Biochemist: The target is the tetratricopeptide TPR_1 repeat-containing protein from Hallella multisaccharivorax: MGNMLLNEKKNTEDALKYFNKVLEYHPDNAVALANIGVAMTKQSNYDDAIIFFAKSIKADSKYANGYHGLALCYYNLQDYQKAFDISQDGLHKSVMSPENPNVYSQLCQLSINSAQHIVKNTDYSEVRNSIIDEL

The starting minibinder is: SNEDMADAIDAMFVQLYMQGWISKKEARKQLRLVDKARKKIENGGDPEEISEELFELFQVIIDIMLANQ

Modelled complex:
Amino acid sequence: MGNMLLNEKKNTEDALKYFNKVLEYHPDNAVALANIGVAMTKQSNYDDAIIFFAKSIKADSKYANGYHGLALCYYNLQDYQKAFDISQDGLHKSVMSPENPNVYSQLCQLSINSAQHIVKNTDYSEVRNSIIDEL
Amino acid sequence: SNEDMADAIDAMFVQLYMQGWISKKEARKQLRLVDKARKKIENGGDPEEISEELFELFQVIIDIMLANQ
């Protein structure tokens, strides 16, 4: 119900009202916290979205959507190291309790994209070669 | 794809070495396992078996990062 409202562009404000109402009754609802974060990312409000995704992870450390949302916020802010670290943490937690195969695929792709940005450093190939060439 | 995953895992182990989280000896060990998986991909190996091998390597990365936090 709430996720369908969030996926509609014109209904972002209604989704926020709904999930804020859920939080009035259940302040540590990881799903509601993450969906508020998603609504804020759709408004390009990454700083506030980060706060809500972090609260979602604290409320349920196995809820992969919290990790994906948080990592995506840092990715969009071009903090690729944080995006990588958070997506890795999410893959670790999701593998232990995977509930949504789509979120696993999303975390994998975000990890890959983040790592590729990190290794655009011109010395990556040189470092790799020095590791392999012990002689 | 398995190829993309292998490339990402490769980059991740090099990054962990550059940040000082693992030794050169440990990085070499892990990169050789990545290259082993790449050879299976090239030789038409079972994609599900290869995916499981790559996932285990990914898990090593996660364990290293958690141990250093």

Where do they meet?

Structural biologist: The binder's three helices cover a mostly helical surface from target Q81 to E134, where hydrophobic F84, I112, I118 and I131 sit among polar and charged residues. Everything we discuss numbered 81 or higher is the target's; lower numbers are the binder's. All structures and outcomes here are computed, not measured.

Biochemist: Quick sanity check on A8G/Q15L/R28L/I62S: gain, loss, or wash?

Structural biologist: A large predicted gain. In helix 1, L15 trades a hydrogen bond to Q81 for packing against F84 and A115, plausibly a better home for leucine. G8 and S62 make less contact than their predecessors, while F58 reaches I112. L28 gives up bonds to I131 and E134. No single mutation can be credited, but this becomes the working design.

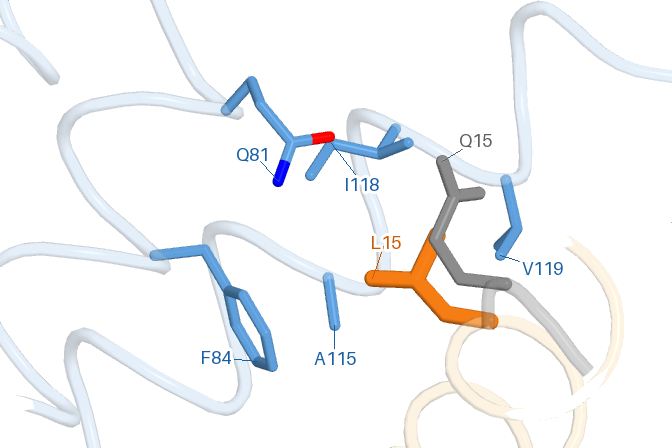
Q15L near target Q81, F84, A115 and I118, with the old side chain gray, the new one orange and target residues blue. Throughout, dashed lines are the polar contacts of just the one model drawn; the text follows the consensus of the predictions, so the two can differ.

Biochemist: If we make D10E/L15V/L66I, do we lose affinity?

Structural biologist: Yes, predicted affinity falls. All three keep their partners, but D35 loses its salt bridge to R128 and L31 leaves I132. Those indirect losses may be the cost.

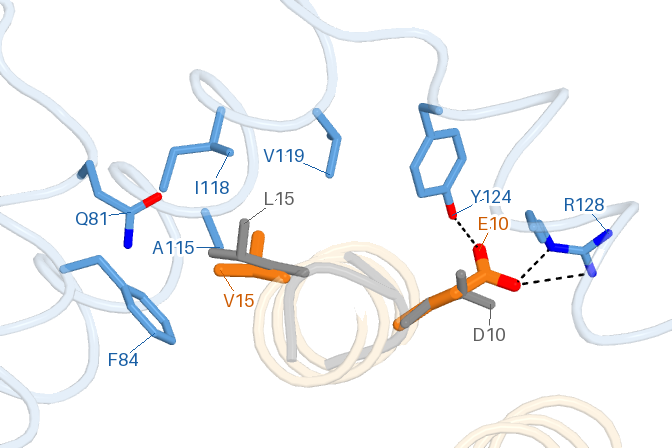
L15V and D10E with target F84, I118, Y124 and R128.

Biochemist: Would D7Y hurt how this binder sticks to the target?

Structural biologist: No, likely no real effect. D7 only grazes Q116, whereas tyrosine lies against Q116 and Y124. The extra contact brings no clear benefit, so D7 stays.

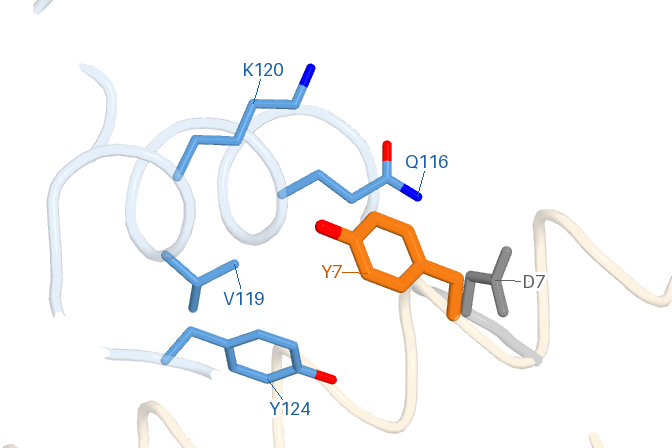
D7Y beside target Q116 and Y124.

Biochemist: And A27G/L31I/D35N/M65L: gain, loss, or wash?

Structural biologist: A predicted loss. In helix 2, G27 and I31 barely reach I131, and neutral N35 forfeits the R128 salt bridge. L65 keeps methionine's partners, so I suspect helix 2.

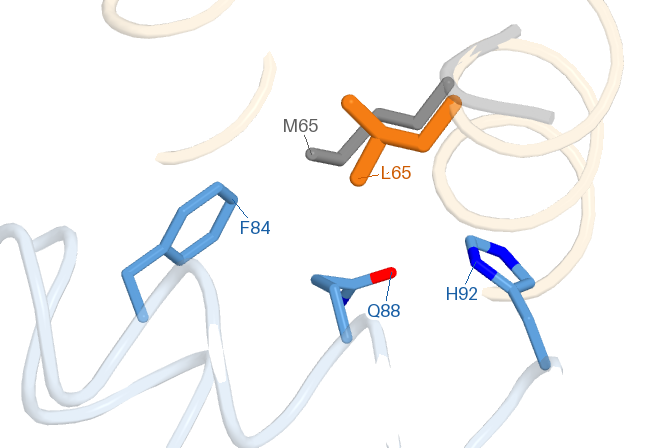
M65L with target F84, Q88 and H92.

Biochemist: Do we lose affinity with G8S/D10W/L28I/R32D?

Structural biologist: Yes, heavily, by prediction. No reliable bound structure emerges, so there are no new contacts to read. Tryptophan cannot replace D10's salt bridge to R128, which is one possible cause.

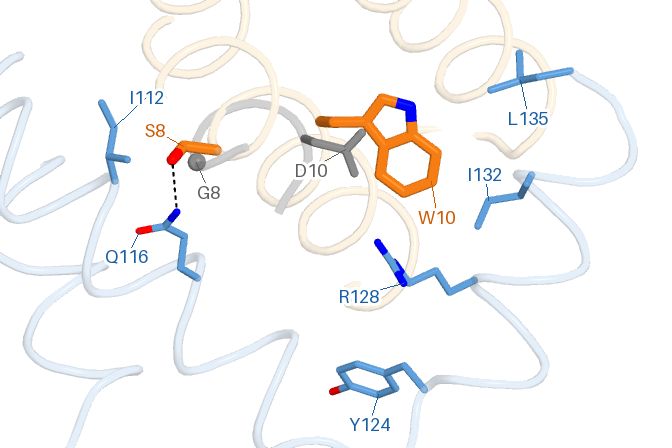
D10W and G8S near target I112, Q116, Y124 and R128.

Biochemist: Would L28R hurt binding?

Structural biologist: No, it should help, actually. The restored arginine still packs against I131 and also hydrogen-bonds to its backbone, which leucine cannot do. S62 picks up a bond to Q88 too. We carry R28 forward, and the first round's gain presumably came from the other mutations.

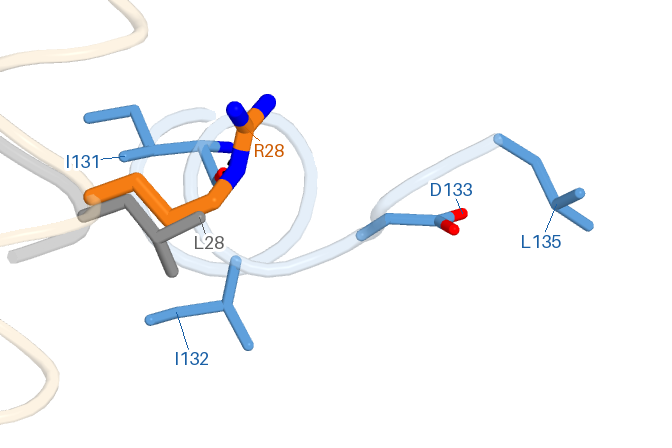
L28R beside target I131 and I132.

Biochemist: Quick check on L15W: gain, loss, or wash?

Structural biologist: A large predicted loss. Leucine nestles among F84, A115, I118 and V119. Tryptophan leaves A115 and V119 for Q81, and Q19 loses its hydrogen bond there. The ring seems too bulky for this hollow.

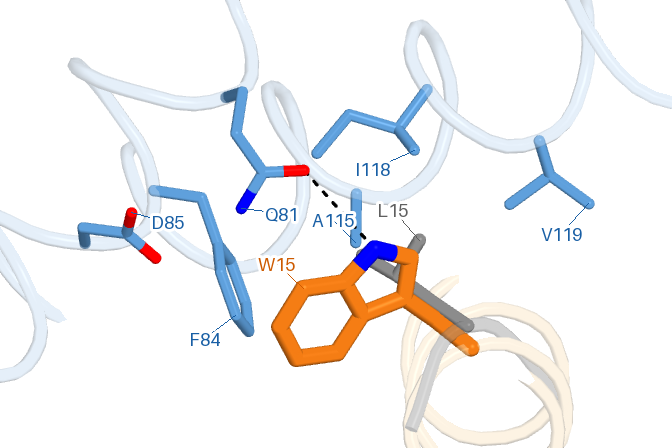
L15W among target Q81, F84, A115, I118 and V119.

Biochemist: If we make L15H/Q19M/Q59M/L66K, does affinity drop?

Structural biologist: Yes, predicted affinity drops sharply. Polar H15 retains only F84 of leucine's hydrophobic partners. The methionines lose hydrogen bonds, Q19's to Q81 and Q59's to Y104, while K66 still touches H92. Several losses could contribute.

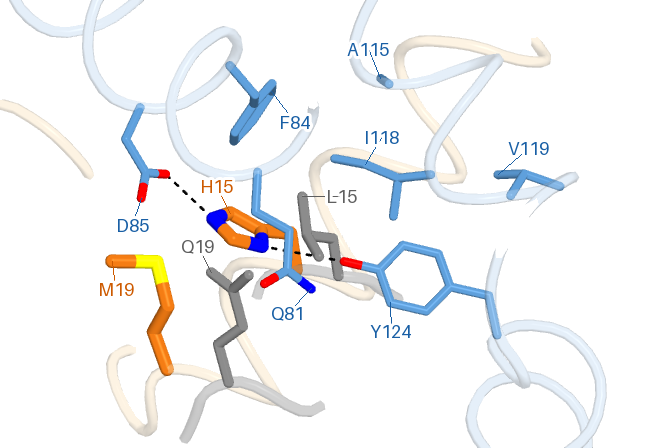
L15H and Q19M near target Q81, F84 and I118.

Biochemist: Would G8A/R32K/V34I/S62I hurt?

Structural biologist: Yes, it's predicted to hurt badly. I62 loses serine's hydrogen bonds to Q88 and H92, K32 drops the E134 salt bridge, and I34 stays off the target. A8 touches I112, but F58 loses it. Small residues at 8 and 62 may let the helices seat better, though neither is tested alone.

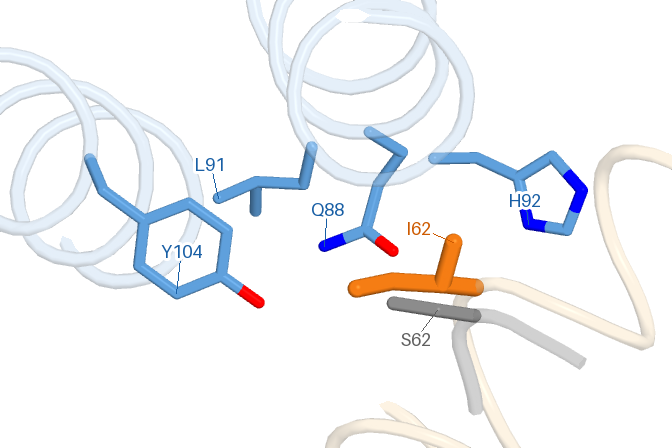
S62I with target Q88, L91 and H92.

Biochemist: D4S/D7Y/L15W: gain, loss, or wash?

Structural biologist: A loss, in the model. S4 adds hydrogen bonds to Q116, and Y7 packs against Q116 and Y124. W15 bonds to Q81 but again abandons A115 and V119. The drop is milder than for L15W alone, so the other two may partly compensate.

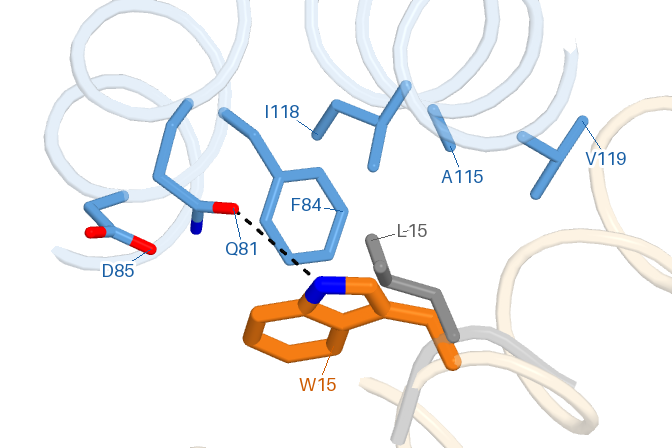
L15W with target Q81, F84, A115 and V119.

Biochemist: If we make D10L/A11W/I61S/Q69R, do we lose affinity?

Structural biologist: Yes, a steep fall is predicted, with no trustworthy complex. L10 cannot make aspartate's bonds to Y124 and R128, and tryptophan may not fit where A11 meets Q116. Positions 61 and 69 had little contact to lose.

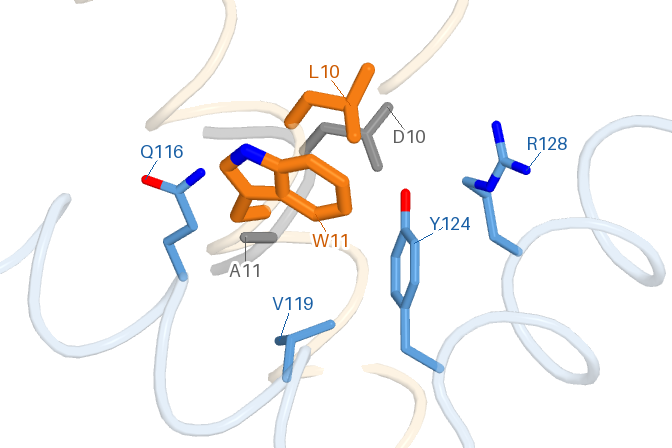
A11W and D10L near target Q116, Y124 and R128.

Biochemist: Would M5R/M18R/R32K/F58V weaken binding?

Structural biologist: Yes, it's expected to. F58 spans L91, C108, S111 and I112, while the smaller valine reaches only I112. R18 loses T122, K32 loses E134, and R5 finds no steady partner. Lost packing probably contributes.

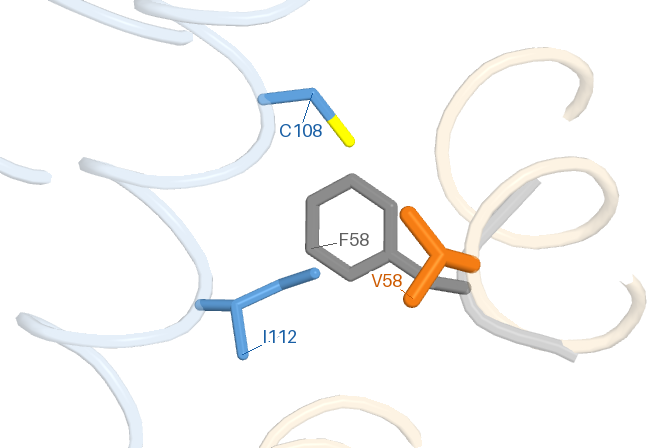
F58V near target C108 and I112, with the old binder laid onto the new pose.

Biochemist: Sanity check on D10K/K24Q/R28K/F58L: gain, loss, or wash?

Structural biologist: A large predicted loss, with no dependable placement of the binder. K10 puts positive charge where aspartate paired with R128, so repulsion is plausible. But the other mutations alter residues touching I131 and the C108 patch, so the cause stays open.

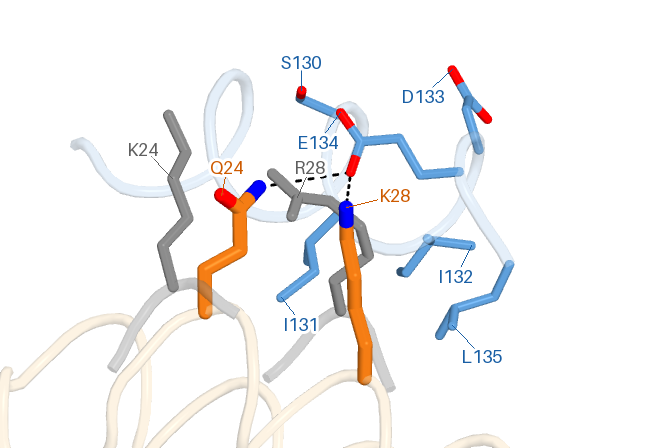
R28K and K24Q near target S130, I131 and E134.

Biochemist: Does D4S/Q19K/M65W cost us affinity?

Structural biologist: No, we're predicted to gain it. In helix 3, W65 keeps methionine's contacts with F84 and Q88, extends to D85, D89 and H92, and hydrogen-bonds to D85. K19 preserves the Q81 bond, and S4 brushes I112 and Q116. The broad ring is the likeliest contributor, though it isn't isolated. All three join the working design.

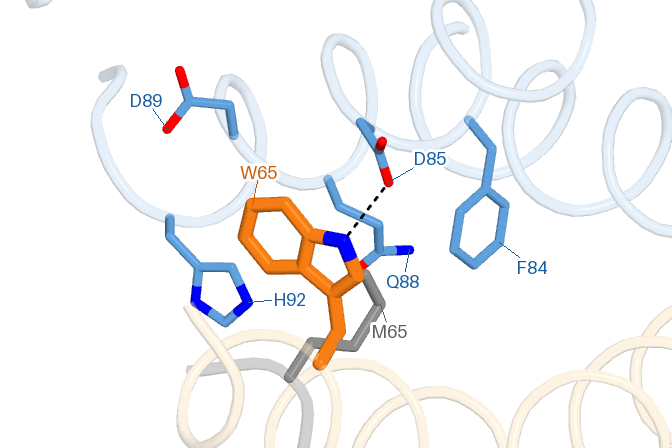
M65W against target F84, D85, Q88, D89 and H92.

Biochemist: Would W65R hurt how it sticks?

Structural biologist: Yes, it's predicted to hurt a lot. Arginine forms salt bridges with D85 and D89 but loses F84 and H92, and R32 lets go of E134. Exposed charge pairs compete with water, and here they apparently cannot replace the ring's packing.

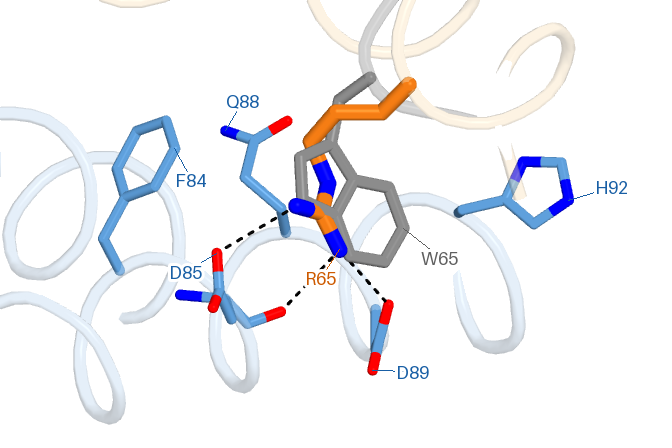
W65R with target F84, D85, D89 and H92.

Biochemist: M12Q/A27V/L31Y/R32S: gain, loss, or wash?

Structural biologist: A heavy predicted loss, without a credible bound structure. Q12 brings a polar amide where methionine packed against F84, S111, I112 and A115. V27 and Y31 might crowd I131, and S32 cannot salt-bridge to E134. Any could matter.

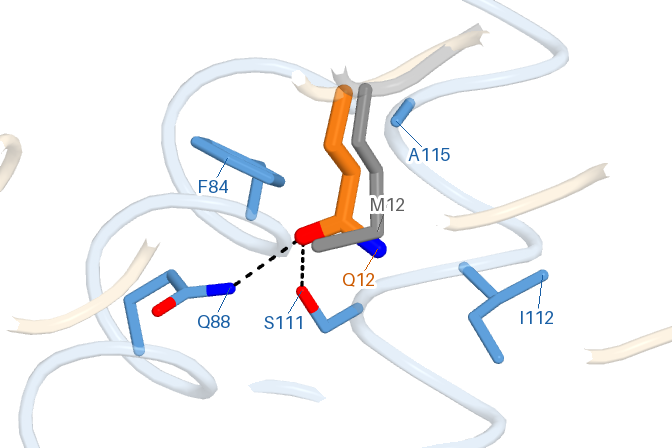
M12Q among target F84, S111, I112 and A115.

Biochemist: If we make D10M/M12F/V14M/L66Q, do we lose affinity?

Structural biologist: Yes, predicted affinity falls a long way. M10 loses the bonds to Y124 and R128, and rigid F12 loses S111 and I112. M14 adds contact with I131 and Q66 bonds to Q88 and H92, apparently without making up for that.

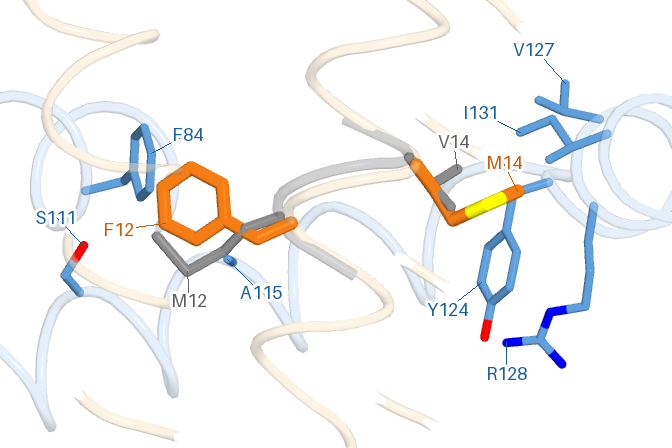
M12F and V14M with target F84, A115, Y124 and V127.

Biochemist: Which design comes out best, and what does this target want?

Structural biologist: The working design, carrying D4S/A8G/Q15L/Q19K/I62S/M65W, is predicted to bind far better than the start, with a confidently modelled interface: SNESMADGIDAMFVLLYMKGWISKKEARKQLRLVDKARKKIENGGDPEEISEELFELFQVISDIWLANQ

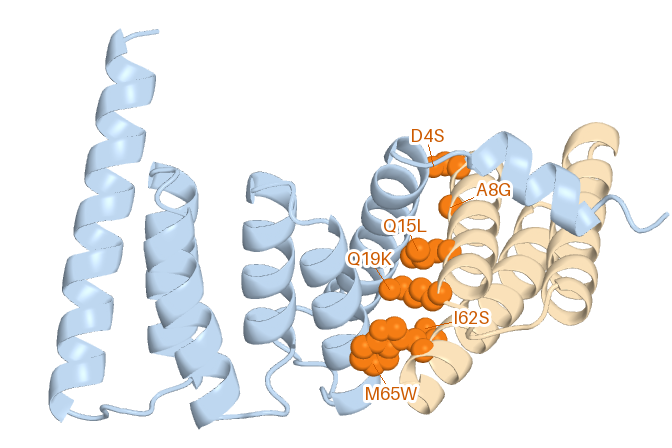
The final complex, with the target pale blue, the binder pale orange and side chains that differ from the start as orange spheres.

Structural biologist: The predictions favor a hydrophobic center that fits closely: flexible M12 and medium-sized L15 by F84, A115 and I118, aromatic F58 over C108 and I112, and broad W65 across F84 to H92. Small residues seem to suit positions 8, 11 and 62, and A27 and L31 cover I131. Around that, they favor acidic D10 and D35 facing R128, R28 bonding to the I131 backbone, R32 pairing with E134, and a hydrogen-bond donor at 19 for Q81.

They argue against rings at 15, removing the acid at 10, and trading tryptophan's packing at 65 for charge. The evidence is firmest at 15, 28 and 65, where single mutations changed the predicted outcome; the other preferences are inferred from contacts and grouped mutations.